User: The target is a ParE-like toxin domain-containing protein: MIPAKVQRKAKAILHLYAQKEVQPRKLAGGLGLALEVGYRWRLLSRDKGATWDLVSHERYNKLTRGKKPRTMR

The starting antibody Fv, numbered sequentially along each chain, is: VH: QVQLVQSGAEVKKPGASVKVSCKASGYTFTAYFINWVRQAPGQGLEWMGWIFPAYGIADYAQKVQGRVTMTADTSTSTAYMDLRSLRSDDTAVYYCARARYSRGSYRMDVWGQGTTVTVSS VL: DIVMTQTPLSLSVTPGQPASISCKSSQSVVFDDTRNLLYWYLQKPGQPPQLLIYEASNRFSGVPDRFSGSGSGTDFTLKISRVEAEDVGIYYCMQQQQEPWTFGQGTKVEIK

A model of the two together, with the target as the first chain:
């Protein structure tokens, strides 16, 4: 359940990414790309920026600790 | 040269509304957030919210939620702040400020000159 | 809300002498590993605020190197190594760790 304010902010940040106004973090081990959405939320892409998942910072930490298969895209 | 130019001073009665404009020039309007910050006489600064003009989406500080609407017109590079149901404690200078977003940080680097709104009976 | 507390609220400085302003937040303003979402603004008389320091310690473009920011977590300091007449005004710290973004109450700096 993602707060509406976070979804609006994420949409703004994705627009800036599409316009090349912000650059995502490149994750270690080829796990993908990340964009910050405030302190507690992240946008995660595993397909080189084609699609983005809005996830909690807690879930992001779990997905990036190497406990999940590496995504090659 | 980057500029934000705001509309002129307003005198209003309690219960009225005010709409302050903020015209941007010298930069790509849709690449920045616009924040609104106010300052009551002799007081500090109070953040009111932001708008992202490219999509017209905004979020407001809880204190003004329900009374404020922030909009933008990308064809004129102008942002607006409409504050309704005015009270005497809404008397303040209202500033717009553009913000460059990077990695969770908003640098409010260019501010408008301010618009004085006086609410008195 | 995160409360930002500045000390002192007023400061009278002999020209050429240093000045130091403290800003304490009621909650940590650390973002990610090491970045602090803490900002310093100067509002000169009759002017809008202007950005001096972003993310605790980075000087904004065009800001003289006599201004420096330091600190982390909840305790932050703005220093002016040699105060000049053009530095007169009210200094505000501000946090962006959580909305609403909040400012300190301000520190007025004057020349004596």
């Amino acid at each position: 359940m993602i707060p509406a304010k976070v979804q609006r902010k994420a949409k703004a940040i994705l627009h800036l990414y599409a316009q090349k106004e912000v650059q995502p973090r490149k994750l270690a081990g080829g796990l993908g790309l990340a964009l910050e959405v405030g302190y507690r939320w992240r946008l995660l892409s595993r397909d080189k920026g084609a699609t983005w998942d809005l996830v909690s910072h807690e879930r992001y930490n779990k997905l990036t600790r190497g406990k999940k298969p590496r995504t090659m895209r | 040269q980057v500029q934000l130019v705001q509309s002129g001073a307003e005198v209003k009665k309690p219960g009225a509304s005010v709409k302050v404009s903020c015209k941007a020039s010298g930069y790509t309007f849709t690449a920045y957030f616009i924040n609104w910050v106010r300052q009551a006489p002799g007081q500090g600064l109070e953040w009111m919210g932001w708008i992202f003009p490219a999509y017209g989406i905004a979020d407001y500080a809880q204190k003004v939620q329900g009374r404020v609407t922030m909009t933008a017109d990308t064809s004129t590079s102008t942002a607006y702040m409409d504050l309704r149901s005015l009270r005497s404690d809404d008397t303040a200078v209202y500033y717009c400020a553009r913000a460059r977003y990077s990695r969770g940080s908003y640098r409010m680097d260019v501010w408008g000159q301010g618009t004085t709104v006086t609410v008195s009976s | 809300d995160i409360v930002m507390t500045q000390t002192p609220l007023s400061l009278s400085v002999t020209p050429g002498q240093p000045a130091s302003i403290s800003c304490k937040s009621s909650q940590s303003v650390v973002f990610d590993d090491t970045r602090n979402l803490l900002y310093w603004y100067l509002q000169k008389p009759g002017q809008p605020p202007q950005l001096l320091i972003y993310e605790a310690s980075n000087r904004f473009s065009g800001v003289p190197d006599r201004f420096s920011g330091s600190g982390s977590g909840t305790d932050f300091t703005l220093k002016i190594s040699r105060v000049e007449a053009e530095d007169v005004g009210i200094y505000y710290c501000m946090q962006q760790q959580q909305e609403p973004w909040t400012f300190g109450q301000g520190t007025k700096v004057e020349i004596k």

Expert: The structures and the effect of each replacement are computed predictions, not measurements.

User: Is the VH Arg103Ser variant predicted to bind the target more strongly?

Expert: No, its predicted binding is comparable, so the starting design remains the baseline. In CDR-H3, Arg103 forms a salt bridge with target Glu36 but also lies against the positively charged target Arg25. Serine only grazes Glu36, while VH Arg100 gains a hydrogen bond to the backbone of target Glu21. Losing an attraction and a repulsion together may roughly cancel out.

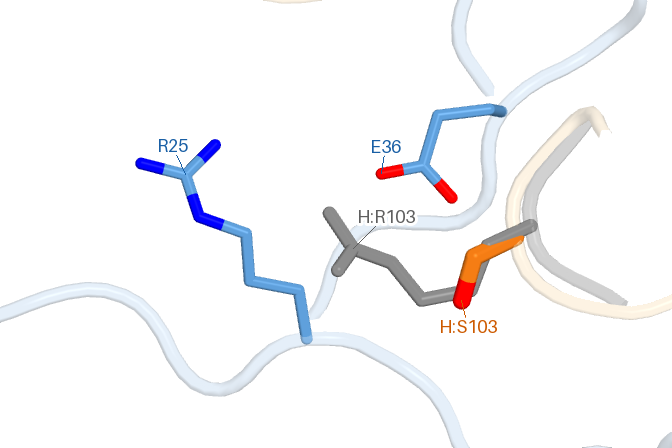
VH Arg103Ser beside target Arg25 and Glu36, with the old side chain gray, the new one orange and target residues blue. In every panel, a dashed line is a polar contact in that particular model; some don't hold up in repeat predictions, and the text doesn't count them.

User: Is VH Phe52Tyr an upgrade over the baseline for binding?

Expert: Yes, it's a predicted upgrade and becomes the baseline. Both rings at this CDR-H2 position rest on Ala12, His15 and Leu16 of a target helix, but tyrosine adds a hydrogen bond to His15. Nearby, VH Phe33 reaches target Leu16, while His15 loses its contact with VH Ala54 and its hydrogen bond with VH Tyr55. The benefit plausibly comes from adding a polar bond while preserving the ring's fit.

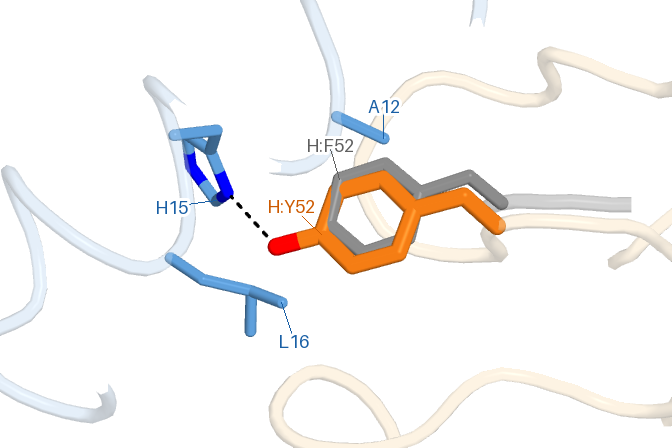
VH Phe52Tyr with target Ala12, His15 and Leu16.

User: What happens to affinity when VH Trp50Tyr and VH Tyr52Met are introduced?

Expert: Predicted affinity falls sharply. In the baseline, VH Trp50 lies against target Lys9, and VH Tyr52 covers target Ala12, His15 and Leu16. The variant cannot be placed reliably, so its contacts are unknown. Shrinking one ring and removing the other may leave the helix poorly supported, but neither replacement can be blamed alone.

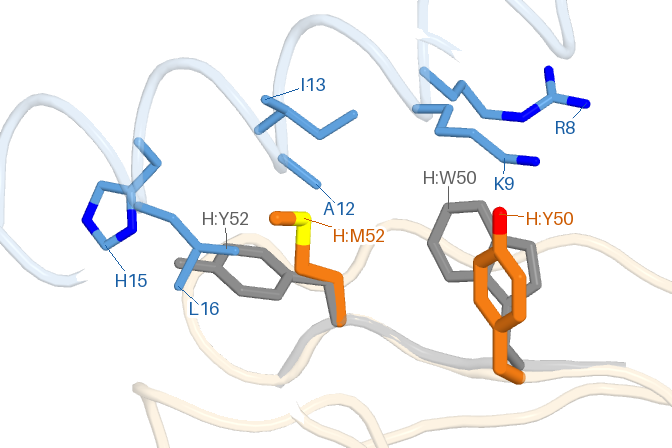
VH Trp50Tyr and Tyr52Met laid onto the baseline pose, near target Lys9, Ala12, His15 and Leu16.

User: Is the VH Ile57Gln variant an improvement over the baseline?

Expert: No, it's predicted to be a large step backward. Ile57 in CDR-H2 nestles against target Arg8 and Lys11, and with glutamine no dependable binding arrangement emerges. Arginine and lysine have long hydrocarbon stems beneath their charges, which may suit a branched, nonpolar neighbor better than a polar amide.

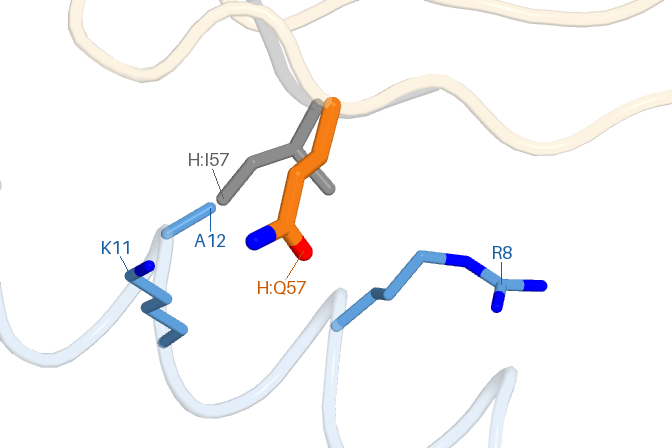
VH Ile57Gln laid onto the baseline pose, with target Arg8, Lys11 and Ala12.

User: What does VH Tyr101Lys do to binding?

Expert: It greatly weakens predicted binding. Tyr101 in CDR-H3 sits on a hydrophobic patch of target Ile13, Leu16 and Val22, and hydrogen-bonds to the backbone of target Glu36. The lysine variant's position on the target is uncertain. A thin, charged side chain is probably a poor substitute for a broad ring on that patch.

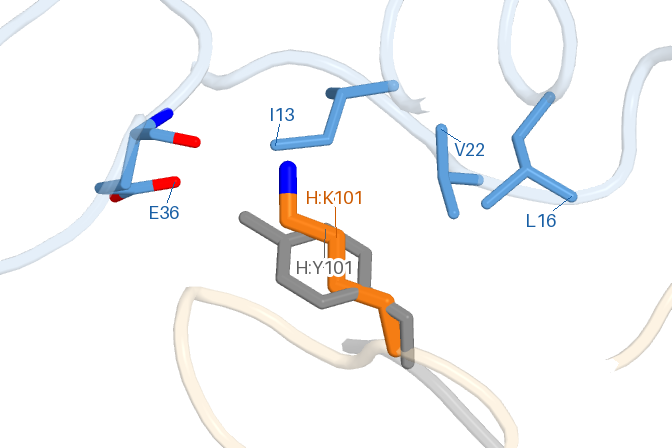
VH Tyr101Lys overlaid on the baseline pose, with target Ile13, Leu16, Val22 and Glu36.

User: Sort VH Arg100His plus VL Phe31Asp into one of three bins: stronger binder, weaker binder, or no change.

Expert: Weaker binder, by prediction. VH Arg100 holds target Glu21 through a salt bridge and a hydrogen bond to its backbone, whereas histidine makes no lasting contact. VL Phe31, in CDR-L1, spreads over target Glu36, Gly38 and Tyr39, whereas aspartate only brushes Tyr39. VH Phe33 also loses target Leu16. With two sites disturbed at once, this variant cannot apportion the loss.

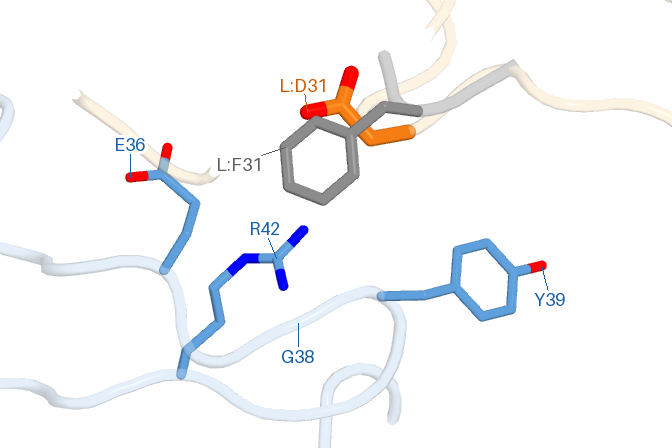
VL Phe31Asp with target Glu36, Gly38, Tyr39 and Arg42.

User: Is the VL Phe31Val variant predicted to bind more strongly?

Expert: No, it's expected to bind more weakly. Valine keeps the ring's contact with target Tyr39 but misses Glu36 and Gly38. Elsewhere, VH Arg103 gains a salt bridge to target Glu36, and the backbone of VH Tyr60 loses its hydrogen bond to target Lys5. Being hydrophobic seems insufficient here without phenylalanine's reach.

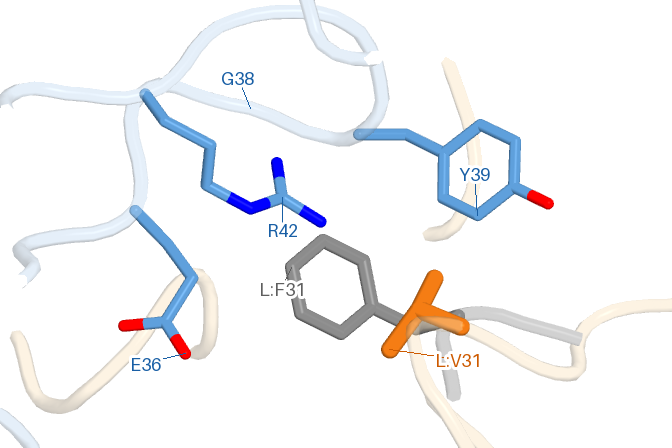
VL Phe31Val beside target Glu36, Gly38, Tyr39 and Arg42.

User: Is VL Phe31Thr an upgrade over the baseline?

Expert: No, it's a predicted downgrade. Small, polar threonine sustains none of the ring's contacts. Neighboring VL Asp32 picks up a hydrogen bond to target His57, but VL Asp33 comes near the like-charged target Glu36, and VH Tyr60 again loses its bond to target Lys5. The new bond apparently cannot compensate.

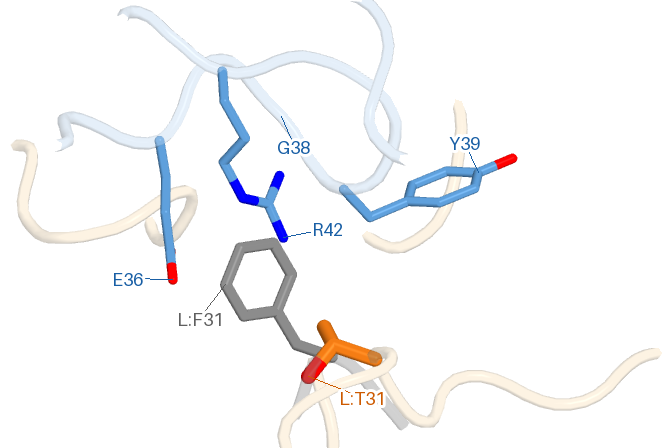
VL Phe31Thr with target Glu36, Gly38, Tyr39 and Arg42.

User: What happens to affinity when VL Phe31Asp is introduced alone?

Expert: Computed affinity falls, so this replacement is harmful even with VH Arg100 intact. Aspartate merely skims target Tyr39, and the bond from VH Tyr60 to target Lys5 disappears. A negative charge near target Glu36 may be unwelcome, but valine and threonine also lose ground, making the missing ring the likelier common cause.

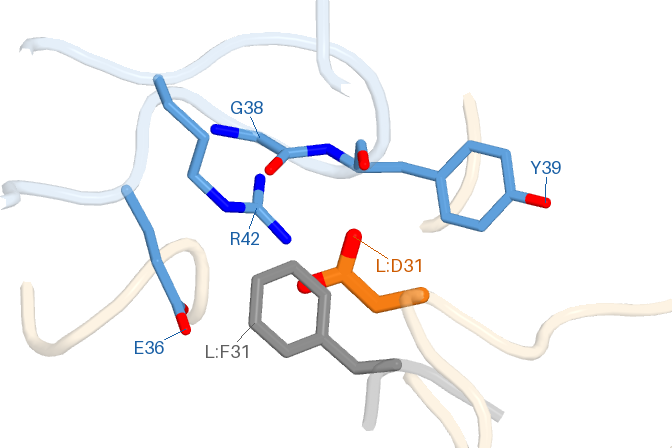
VL Phe31Asp near target Glu36, Gly38, Tyr39 and Arg42.

User: Is the variant with VH Tyr101Thr and VH Gly104Phe an improvement?

Expert: No, the prediction is a large step backward, with no trustworthy placement on the target. Threonine is probably too short to cover target Ile13, Leu16 and Val22 as tyrosine does. VH Gly104 only grazes target Glu36, and a bulky ring there could crowd or reshape CDR-H3. Either replacement, or both, could be responsible.

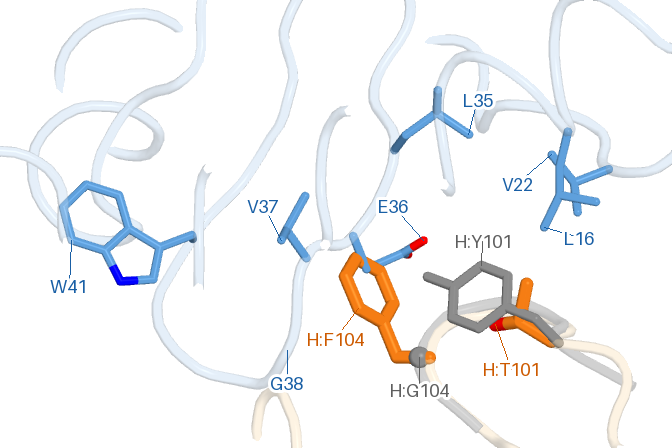
VH Tyr101Thr and Gly104Phe laid onto the baseline pose, near target Leu16, Val22, Glu36 and Trp41.

User: What do VH Tyr52Ile and VH Ile57Phe together do to binding?

Expert: They weaken modelled binding severely. The pair removes the ring that hydrogen-bonds to target His15 and puts a ring where isoleucine meets target Arg8 and Lys11. The resulting complex is too uncertain to read contacts from. Both new residues are hydrophobic, which suggests that shape matters along this helix, though their effects cannot be separated.

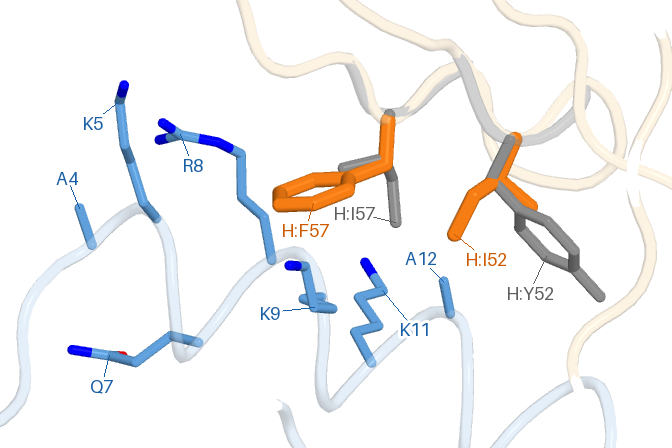
VH Tyr52Ile and Ile57Phe overlaid on the baseline pose, near target Arg8, Lys9, Lys11 and Ala12.

User: Where does VH Ala31Ser plus VL Val30Gln belong: stronger binder, weaker binder, or no change?

Expert: Stronger binder, as predicted from the pair together, and both join the baseline. Serine in CDR-H1 rests against target Glu21 as alanine does, and glutamine in CDR-L1, like valine, hardly meets target Tyr39. Elsewhere, VH Arg103 and VL Arg35 gain salt bridges to target Glu36, and Arg35 escapes the like charge of target Arg25. VH Phe33 and Tyr60 lose their contacts with target Leu16 and Lys5, respectively. Better charge pairing may explain the gain indirectly, but neither replacement earns individual credit.

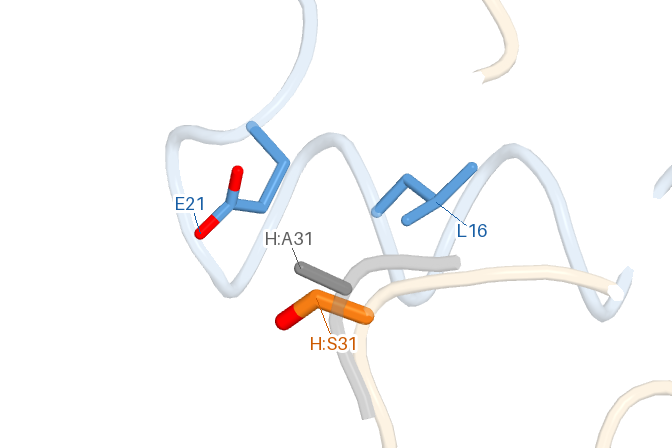
VH Ala31Ser with target Leu16 and Glu21.

User: Is the VH Tyr52Gln variant predicted to bind more strongly?

Expert: No, it's predicted to bind far more weakly. Glutamine retains target Ala12 but gives up Leu16 and His15, including the hydrogen bond, and VH Tyr55 loses target Lys11. New contacts from VH Ser31, Phe33 and Trp50 do not rescue it. A polar group seems useful here only with a ring to position it and cover the helix.

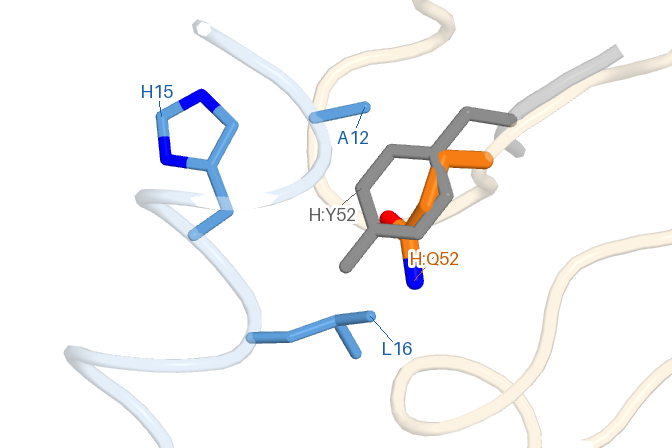
VH Tyr52Gln with target Ala12, His15 and Leu16.

User: Is VH Tyr55Arg an upgrade over the baseline?

Expert: Yes, it's a computed upgrade and is carried into the baseline. Tyrosine at this CDR-H2 position touches target Lys11 and His15, while arginine keeps only His15. VH Ile57 takes up target Lys11, VH Phe33 regains target Leu16, and VH Ser31 hydrogen-bonds to target Glu21. Against that, the VH Ala58 backbone loses its bond to target Arg8, and VL Arg35 its salt bridge to target Glu36. Arginine's own contacts don't explain the gain; its neighbors may simply settle better.

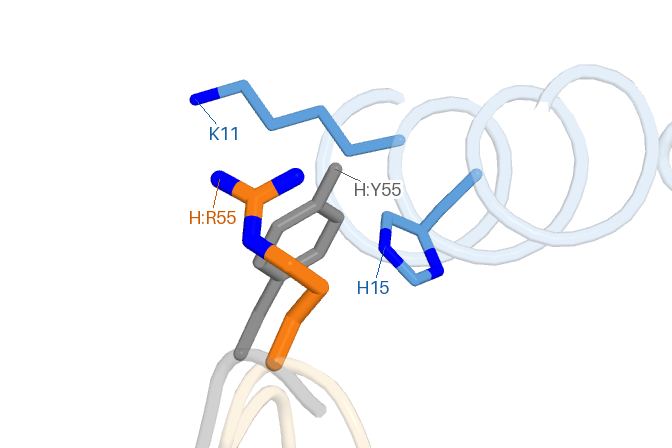
VH Tyr55Arg with target Lys11 and His15.

User: What happens to affinity with VH Arg55His and VH Ala58Val?

Expert: Expected affinity falls steeply. Histidine stays against target His15 and adds a hydrogen bond, and valine's backbone bonds to target Arg8, which alanine scarcely reaches. However, VH Asp59 trades its salt bridge with target Arg8 for one with Lys9, and target Lys5 loses VH Tyr60 while pairing with VL Glu99. That reshuffling may be costly, but the contacts don't clearly account for so large a drop.

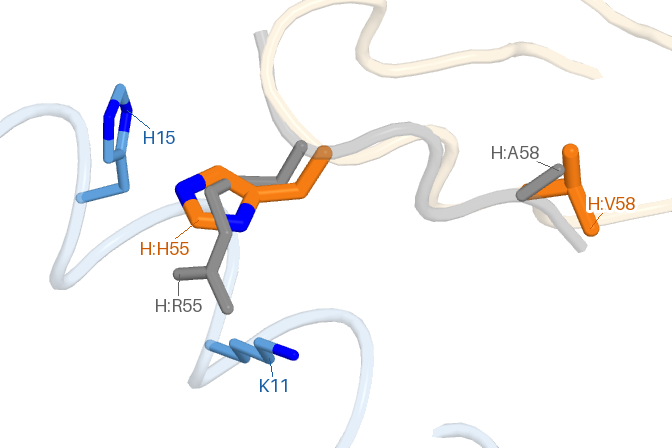
VH Arg55His and Ala58Val with target Lys11 and His15.

User: Is the VH Asp59Ile variant an improvement over the baseline?

Expert: No, it's a major predicted setback. Asp59 in CDR-H2 forms salt bridges with target Lys5 and Arg8, and the isoleucine variant finds no reliable fit. An uncharged side chain cannot make those bridges, so this basic stretch of helix probably needs an acidic partner.

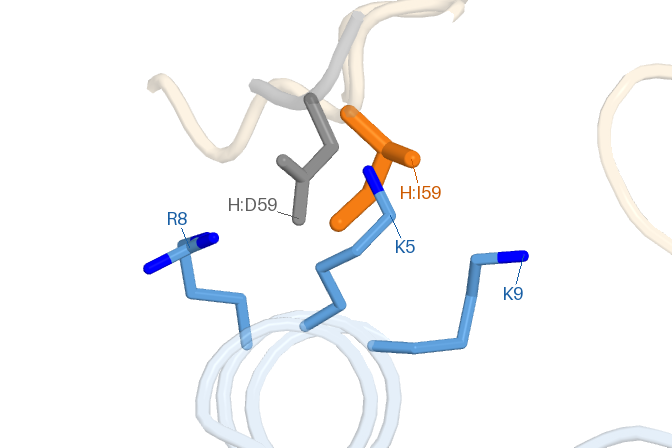
VH Asp59Ile laid onto the baseline pose, with target Lys5, Arg8 and Lys9.

User: What do VH Arg55Asn and VH Arg100Asn do to binding?

Expert: They weaken predicted binding. Where VH Arg55 leans on target His15, asparagine only brushes Lys11 and His15. VH Asn100 loses both of arginine's links to target Glu21. Target Ala12 also exchanges its contact with VH Ile57 for one with VH Trp50. The shorter, neutral side chains probably lack the reach or charge required, though each one's share is unknown.

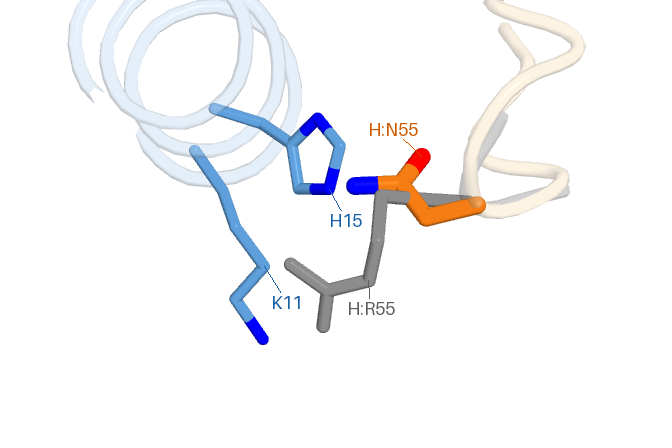
VH Arg55Asn with target Lys11 and His15.

User: Which design comes out best overall?

Expert: The one carrying VH Ala31Ser, Phe52Tyr and Tyr55Arg with VL Val30Gln. It is predicted to bind far better than the start, with a confidently modelled interface, though whether it really binds is unknown.

Its sequence is: VH: QVQLVQSGAEVKKPGASVKVSCKASGYTFTSYFINWVRQAPGQGLEWMGWIYPARGIADYAQKVQGRVTMTADTSTSTAYMDLRSLRSDDTAVYYCARARYSRGSYRMDVWGQGTTVTVSS VL: DIVMTQTPLSLSVTPGQPASISCKSSQSVQFDDTRNLLYWYLQKPGQPPQLLIYEASNRFSGVPDRFSGSGSGTDFTLKISRVEAEDVGIYYCMQQQQEPWTFGQGTKVEIK

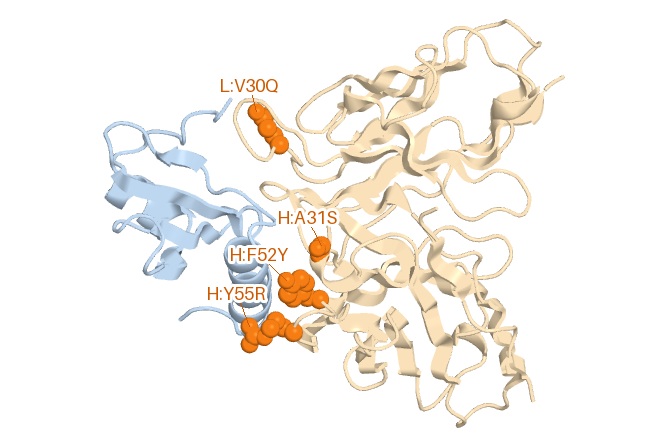
The whole final complex, with the target pale blue, the binder pale orange and side chains that differ from the start as orange spheres.

User: What does this target want from a binder?

Expert: The predictions favor three aromatic anchors: VH Tyr52 on target Ala12, His15 and Leu16; VH Tyr101 on target Ile13, Leu16 and Val22; and VL Phe31 across target Glu36, Gly38 and Tyr39. Along the basic part of the helix, they favor nonpolar VH Ile57 against target Arg8 and Lys11, and acidic VH Asp59 pairing with target Lys5 and Arg8.

Arginine is preferred to tyrosine at VH 55, and VH Ser31 and VL Gln30 are favored as a pair. VH Trp50 on target Lys9 and VH Arg100 on target Glu21 look worth keeping, though the evidence comes only from combined replacements. VH 103 tolerates serine.

The predictions argue against swapping the anchoring rings for smaller or flexible side chains, putting a polar amide at VH 57, or removing the negative charge at VH 59.